# Nanobody design against an orphan protein from Pseudoalteromonas

Target, a Pseudoalteromonas orphan protein: MRYPWLYTTVSKKPTIKSESCTVLIGAFLLWLPLNSHAHQLKAALSTVVVNEASGELELTHRYYLHDVEHAVAHLFGDEVDIFSADQHKFVKYVHAHIRLKQPNGQILPLRNIGARIKKPFFFVYQQSVLPDNIAQLSMQNTVLRDVWCTQINMVNFKIQNVTRTLHFDGNDDWLSVNVKP

Starting nanobody, numbered sequentially along the chain: QVQLVESGGGLVQAGDSLRVSCAGSGFTFSSKSMGWFRQAPGKEREFVASIADDGYTNYADSVRGRFTISRDNAESMMYLQMNSLKPEDTAVYYCAALRYDIVLFYDSSPVDYWGQGTQVTVSS

Modelled complex:
């Protein structure tokens, strides 16, 4: 009769396709030259500035249009047409995957302003309130990281005459940036 | 100084066509996203159509397939061709210049400059 604990260590299905991406499996795939597309960088660039007239934060998110087209087909189905009224689905998705908070833990609401296709990019615009005397912001940014485990989201904070960058990859969750010189 | 001047409004019958125009001055027209909004009596101002600097367009569902937005950057003009007009299209139509380079938006907050409006009345 076999020992039960040897049987109970059986096959956990890998959950690597979930919202968390384990790099170790991807690293082994990088040694397979037949998978040249597996080496392609998936990246997005965002900029956060203060609007001088309103005193509010403005967020501009730049995604590759090709990546957005594939992502919306995966997320919402093949019938979705991002070149029509269905742009709002991606904008809503982005809104659900980006959060801001201040040091006291209070979430700063993001408001969707709009979107624009300007090939080869898809732009999303958001706004938030900037609290008085703030020295630090924390961001969560998981956009497209539930679609590709290699997605990198770079965010440039251009606030109070300084530029500071957050790099969201792997299993990154909340990252913080100093916004005071 | 920035000015947006609408023209071409009027009284028409249901099923008719009408074209409204917007002349822009005091800014670089060719670099701006532009739009049309409308306001019926007792209602909030609503989005109708938008056009980017490169001609990329968006429409409200209520007008898609009936209305066509266009622009002439050389003449600093924007147009709205309104076909198959219905009584519910009766409104003041406003030209708008946008602060952002967008065509999809959720309210009028992205609008930098408004025109004075032109009345369109569709009788049954």
């Amino acid at each position: 009769m076999r020992y039960p604990w040897l049987y109970t260590t059986v096959s956990k299905k890998p959950t690597i396709k979930s919202e968390s991406c384990t790099v170790l499996i991807g690293a082994f795939l990088l040694w397979l030259p037949l998978n040249s597309h597996a080496h392609q960088l998936k990246a997005a660039l965002s900029t956060v500035v203060v609007n001088e007239a309103s005193g509010e934060l403005e967020l501009t998110h730049r995604y590759y249009l090709h990546d957005v087209e594939h992502a919306v087909a995966h997320l919402f189905g093949d019938e979705v047409d991002i070149f029509s009224a269905d742009q709002h689905k991606f904008v809503k998705y982005v809104h659900a995957h980006i959060r801001l908070k201040q040091p006291n833990g209070q979430i700063l609401p993001l408001r969707n302003i709009g979107a624009r296709i300007k090939k080869p990019f898809f732009f999303v615009y958001q706004q938030s309130v900037l609290p008085d005397n703030i020295a630090q912001l924390s961001m969560q940014n998981t956009v497209l990281r539930d679609v590709w485990c290699t997605q990198i989201n770079m965010v440039n904070f251009k606030i109070q005459n300084v530029t500071r960058t957050l790099h969201f990859d792997g299993n990154d969750d909340w990252l913080s940036v100093n916004v005071k010189p | 100084q920035v000015q947006l001047v609408e023209s071409g409004g009027g009284l028409v019958q249901a099923g008719d066509s009408l074209r409204v125009s917007c002349a822009g001055s005091g800014f670089t027209f060719s670099s701006k996203s532009m739009g049309w909004f409308r306001q019926a009596p007792g209602k909030e101002r609503e989005f109708v159509a938008s056009i980017a600097d490169d001609g990329y367009t968006n429409y409200a569902d209520s007008v898609r397939g009936r209305f066509t937005i266009s622009r002439d950057n050389a003449e600093s003009m924007m147009y709205l061709q309104m076909n198959s007009l219905k009584p519910e299209d009766t409104a003041v139509y406003y030209c708008a210049a946008l602060r952002y380079d967008i065509v999809l938006f959720y309210d009028s907050s992205p609008v930098d400059y408004w025109g004075q409006g032109t009345q369109v009345t569709v009788s049954s």

All structures and outcomes here are computed predictions, and none has been confirmed by experiment.

## Step 1: p.Tyr56Arg

p.Tyr56Arg vs. the starting design: predicted to bind far more weakly. In the binder's CDR2, Tyr56 hydrogen-bonds to target Gln87 and the backbone of Phe83, and rests against Ile117. Arginine yields no reliable complex, possibly because its positive charge is unwelcome near target Arg116. The starting design remains the current lead.

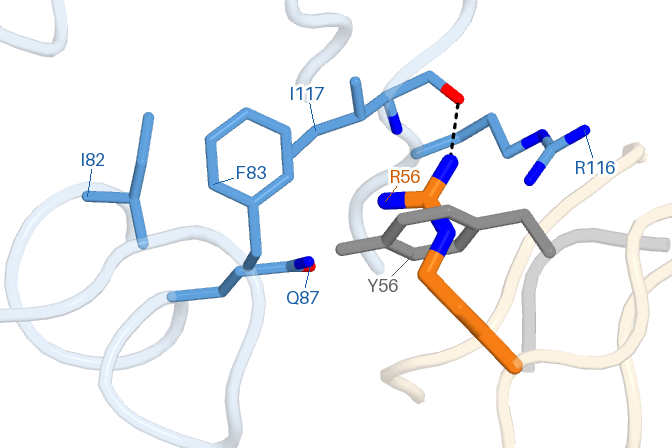
p.Tyr56Arg, with the old side chain in gray, the new one in orange, and target Ile82, Phe83, Gln87, Arg116 and Ile117 in blue. In every panel, a dashed line is a polar contact in that particular model; a bond that most other predictions lack is treated as absent in the text.

## Step 2: p.Asp53Glu

In silico, p.Asp53Glu should leave affinity for the target about the same. Asp53 in CDR2 forms a salt bridge with target Arg116, and the longer glutamate keeps it while also reaching target Lys118. The extra charge pair brings no evident benefit, so Asp53 stays.

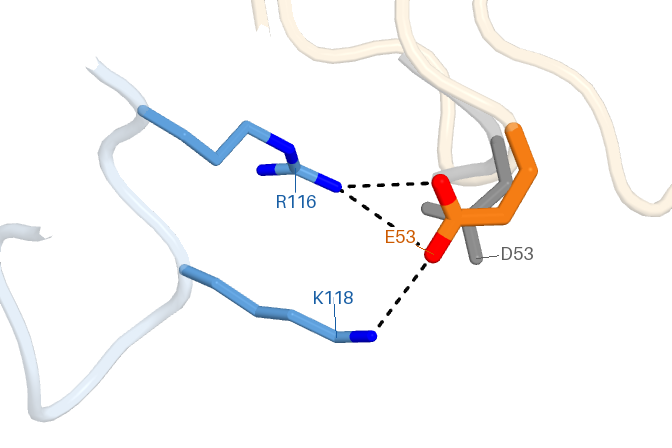
p.Asp53Glu beside target Arg116 and Lys118.

## Step 3: p.Tyr106Gly

p.Tyr106Gly probably impairs binding severely, according to the prediction. Tyr106 in CDR3 lies against target Val91, Asn112 and Gly114, and with glycine the binder cannot be placed with confidence. Losing the ring likely uncovers this patch and may also loosen the loop. The replacement is dropped.

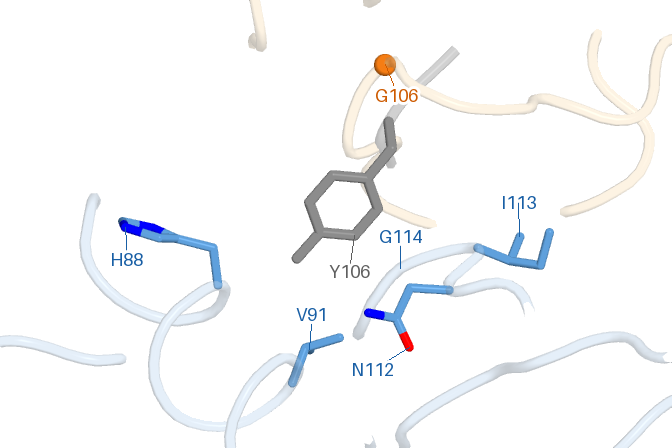
p.Tyr106Gly with target His88, Val91, Asn112, Ile113 and Gly114.

## Step 4: p.Val103Thr

p.Val103Thr vs. the current lead: stronger predicted binding. Val103 in CDR3 makes a backbone-to-backbone hydrogen bond with target Ala115 and leans on Arg116. Threonine keeps the bond but loses the Arg116 contact, while binder Tyr106 gains packing against target Ile113.

A side chain of similar shape bearing a hydroxyl may suit these polar surroundings better, though the contacts do not clearly explain the gain. This variant becomes the current lead.

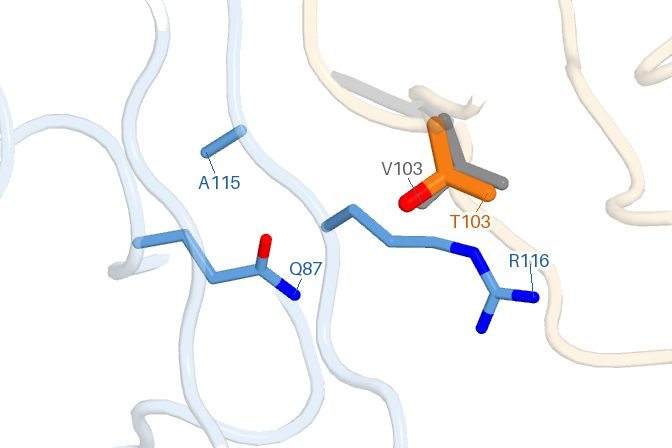
p.Val103Thr near target Gln87, Ala115 and Arg116.

## Step 5: p.Leu98Phe

In silico, p.Leu98Phe should sharply lower affinity for the target. Leu98 in CDR3 has no consistent contact with the target, yet phenylalanine leaves the binding mode uncertain. Contacts cannot account for this, although the larger ring might disturb the loop's shape. Leu98 is retained.

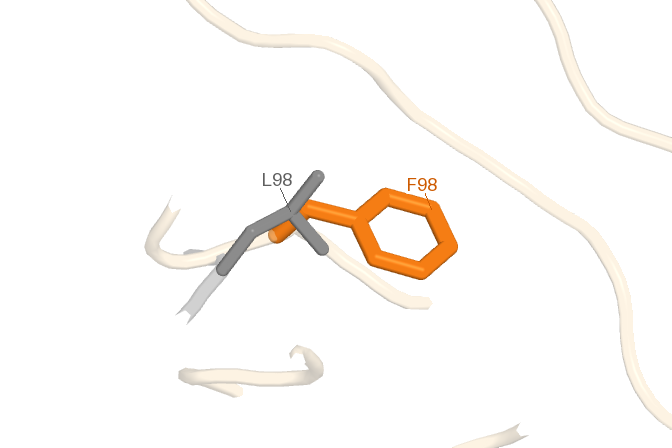
p.Leu98Phe, with no target residue near enough to be drawn.

## Step 6: p.Asp107Gly

p.Asp107Gly is predicted to impair binding greatly. Asp107 in CDR3 forms a salt bridge with target Arg111, and the glycine variant gives no dependable complex. In this background, the loop may need that charge pair or the restraint of a non-glycine residue. The current lead is unchanged.

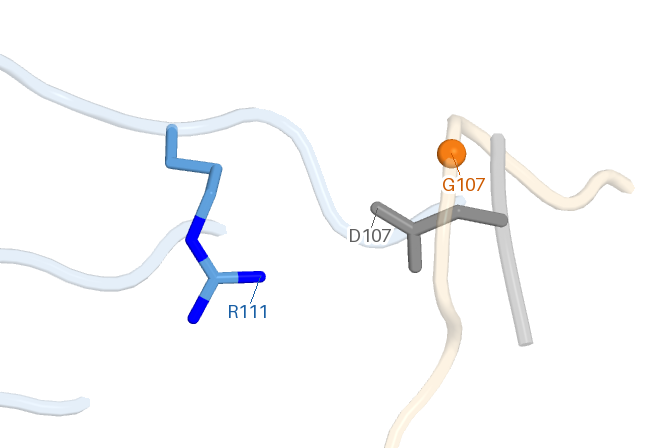
p.Asp107Gly next to target Arg111.

## Step 7: p.Tyr106Gly

p.Tyr106Gly vs. the current lead, which now carries Thr103: far weaker computed binding. Here the binder's ring covers target Val91, Asn112, Ile113 and Gly114, and removing it again leaves no convincing pose. Thr103 evidently does not make the tyrosine dispensable, and Tyr106 stays.

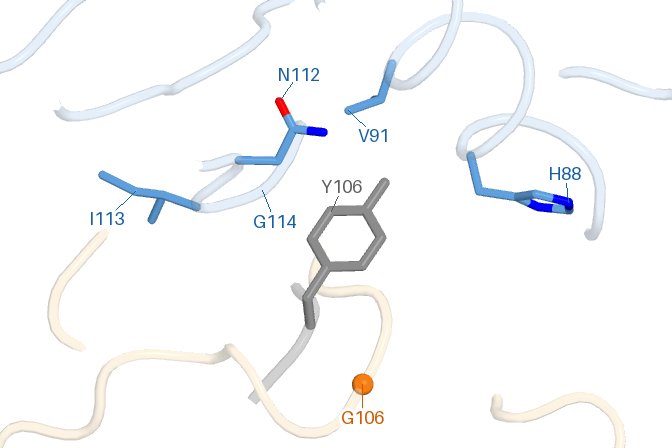
p.Tyr106Gly laid onto the earlier design's pose, with target His88, Val91, Asn112, Ile113 and Gly114.

## Step 8: p.Tyr56Asp + p.Phe105Leu + p.Asp107Gly

In silico, p.Tyr56Asp + p.Phe105Leu + p.Asp107Gly should raise affinity for the target. In CDR2, Asp56 gives up tyrosine's hydrogen bond to the target Phe83 backbone and its packing against Ile117, and only grazes Arg116 and Ile117. In CDR3, Phe105 brushes target Ile113 and Gly114, whereas Leu105 brushes only Ile113. Gly107 loses the salt bridge to target Arg111 and has no lasting contact.

Other binder residues adjust. Ser108 and Ser109 gain hydrogen bonds to the target backbone at Asn112 and Ile113, respectively. Thr103 now meets target Arg116, while binder Ala52 loses its contact with that arginine.

Glycine may let CDR3 settle along the target strand, and an acid at 56 may suit the nearby positive charge. No single replacement can take the credit, but the contrast with step 6 suggests that the effect of Gly107 depends on its companions. All three are carried into the current lead.

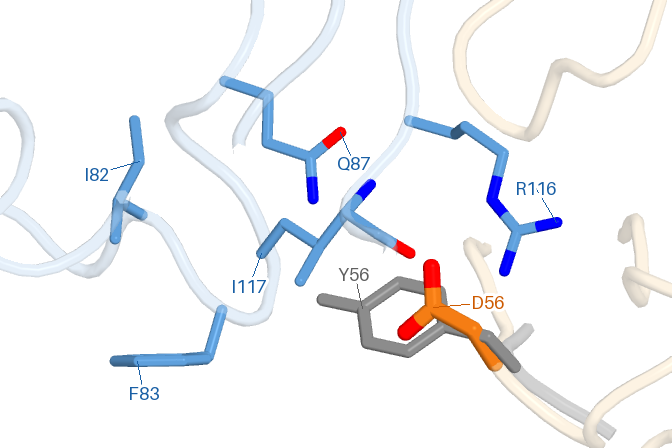
p.Tyr56Asp with target Ile82, Phe83, Gln87, Arg116 and Ile117.

## Step 9: p.Tyr106Asp

p.Tyr106Asp is expected to impair binding badly. The binder's ring against target Val91, Asn112 and Gly114 gives way to a short, charged group, and no trustworthy pose results. Together with the glycine results, this suggests that the patch needs a broad, largely nonpolar partner. The replacement is not kept.

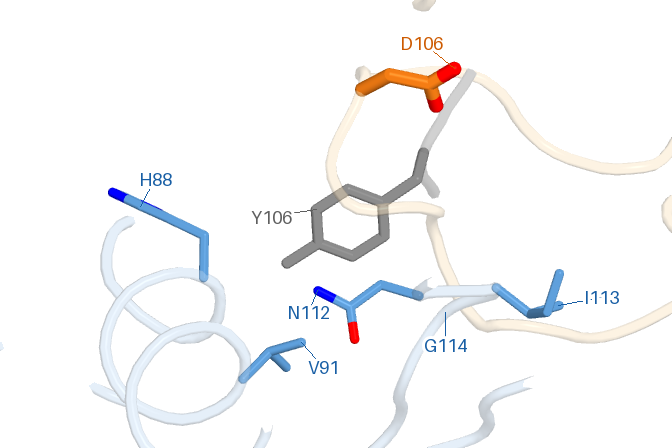
p.Tyr106Asp superimposed on the earlier design's pose, with target His88, Val91, Asn112, Ile113 and Gly114.

## Step 10: p.Asp53Trp

p.Asp53Trp vs. the current lead: much weaker modelled binding. Tryptophan cannot form the salt bridge from CDR2 to target Arg116, and the binder's placement becomes uncertain. Since glutamate is tolerated in step 2, the likely cause is lost charge, added bulk or both. Asp53 remains.

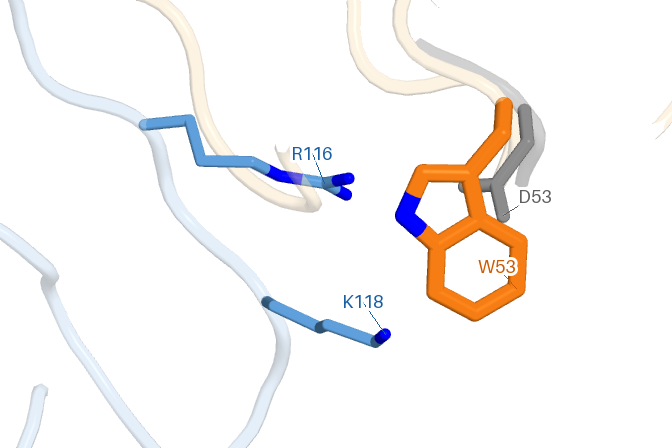
p.Asp53Trp laid onto the earlier design's pose, beside target Arg116 and Lys118.

## Step 11: p.Asp56Glu

In silico, p.Asp56Glu should increase affinity for the target. Binder Asp56 only skims target Arg116 and Ile117, whereas Glu56 packs against Ile117. The extra methylene plausibly restores some of the packing that tyrosine provides while keeping a negative charge near the arginine. Glu56 joins the current lead.

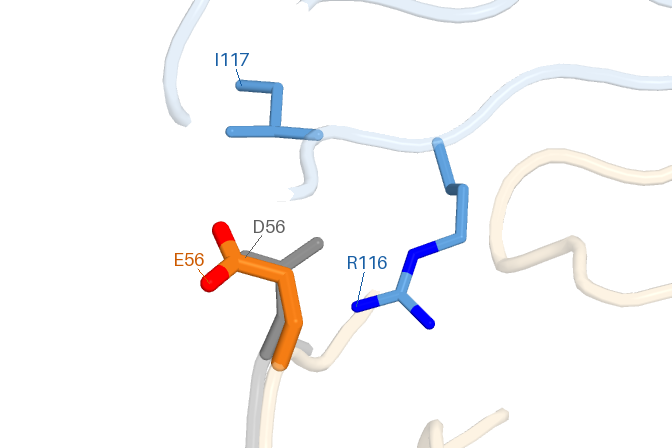
p.Asp56Glu with target Arg116 and Ile117.

## Step 12: p.Asp101Glu

p.Asp101Glu probably weakens binding a great deal, as modelled. Asp101 in CDR3 both nestles against target Arg116 and forms a salt bridge with it. Glutamate preserves the charge but gives no reliable pose, which suggests that this site has little room for a longer side chain. Asp101 is kept.

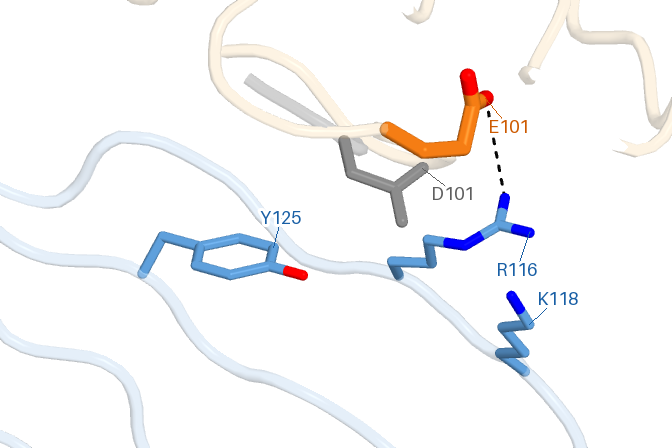
p.Asp101Glu near target Arg116, Lys118 and Tyr125.

## Step 13: p.Asp101Gly + p.Leu105Tyr + p.Ser108Thr

p.Asp101Gly + p.Leu105Tyr + p.Ser108Thr vs. the current lead: predicted to be far weaker. In CDR3, Asp101 pairs with target Arg116, Leu105 lightly touches target Ile113, and Ser108 hydrogen-bonds to the backbone of target Asn112. The variant has no well-defined binding mode and is discarded. Losing the aspartate is a plausible cause, but the larger side chains at 105 and 108 may contribute.

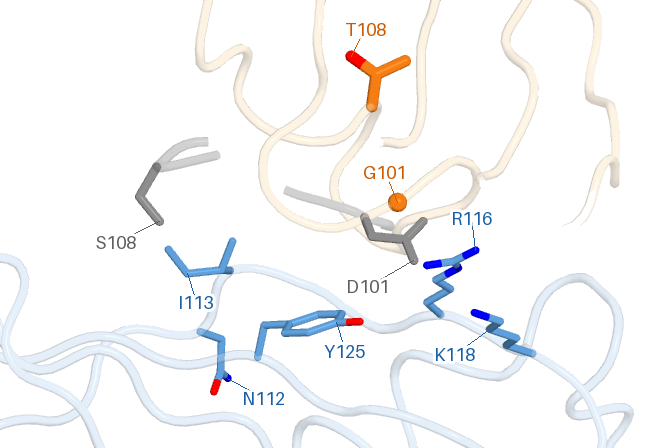
p.Asp101Gly + p.Ser108Thr with target Asn112, Ile113, Arg116, Lys118 and Tyr125.

## Step 14: p.Asp101Arg

In silico, p.Asp101Arg should lower affinity for the target steeply. The binder's salt bridge partner for target Arg116 becomes positive, and no credible complex emerges. Repulsion is likely, though the glutamate result implies that size matters here too. The current lead stands.

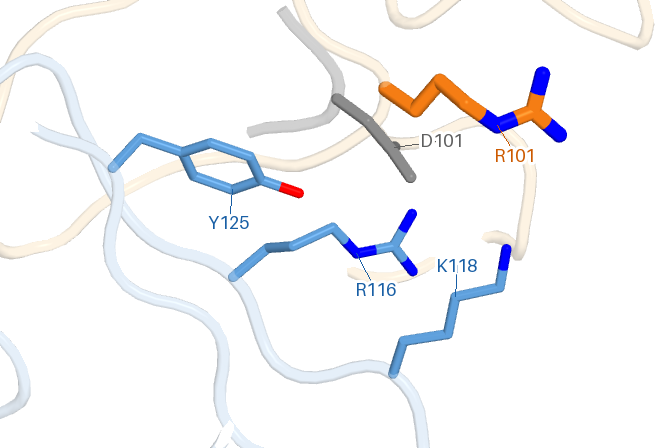
p.Asp101Arg superimposed on the earlier design's pose, near target Arg116, Lys118 and Tyr125.

## Step 15: p.Tyr100Asn + p.Tyr106Gly + p.Ser109Lys

p.Tyr100Asn + p.Tyr106Gly + p.Ser109Lys is predicted to impair binding severely. In CDR3, Tyr100 hydrogen-bonds to target Glu58 and lies against both Glu58 and Ile113. Binder Tyr106 covers target Val91, Asn112 and Gly114, and binder Ser109 hydrogen-bonds to the target Ile113 backbone.

The variant cannot be positioned reliably and is set aside. Given steps 3 and 7, Gly106 could explain the loss by itself, so the effects of the other two replacements remain unknown.

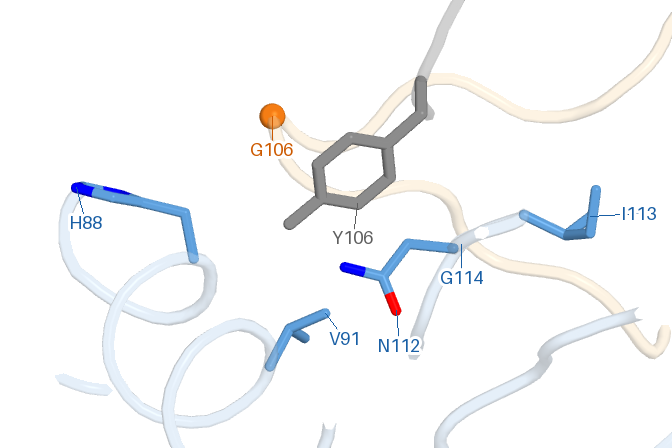
p.Tyr106Gly laid onto the earlier design's pose, among target His88, Val91, Asn112, Ile113 and Gly114.

## Final design

The best design overall comes from step 11 and is predicted to bind far more strongly than the starting nanobody, with a confidently modelled interface. Relative to the start, it carries p.Tyr56Glu + p.Val103Thr + p.Phe105Leu + p.Asp107Gly.

Final sequence: QVQLVESGGGLVQAGDSLRVSCAGSGFTFSSKSMGWFRQAPGKEREFVASIADDGETNYADSVRGRFTISRDNAESMMYLQMNSLKPEDTAVYYCAALRYDITLLYGSSPVDYWGQGTQVTVSS

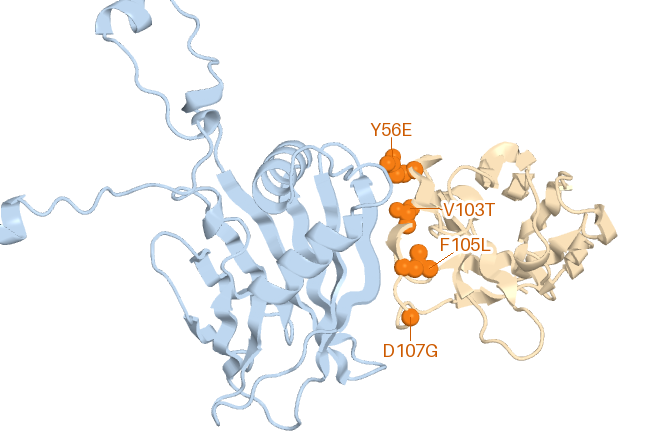
The whole final complex, with the target in pale blue, the binder in pale orange and the side chains that differ from the start as orange spheres.

## What this target wants from a binder

The predictions favor acidic side chains around target Arg116, which forms salt bridges with binder Asp53, Asp54 and Asp101. Position 53 accepts either acid, whereas 101 appears to need aspartate. At 56, glutamate does better than aspartate, probably by reaching target Ile117.

They also favor a CDR3 that follows the target from Asn112 to Ala115, with binder Thr103, Leu104, Ser108 and Ser109 hydrogen-bonding to its backbone. Threonine is preferred over valine at 103, and tyrosine over glycine or aspartate at 106, against target Val91. Binder Tyr100, Ile102 and Leu104 add aromatic and aliphatic packing, though none is tested alone.

The predictions argue against arginine at binder positions 56 or 101, tryptophan at 53, phenylalanine at 98 and loss of the ring at 106. Glycine at 107 is disfavored alone, and appears in improved designs only alongside an acid at 56 and leucine at 105.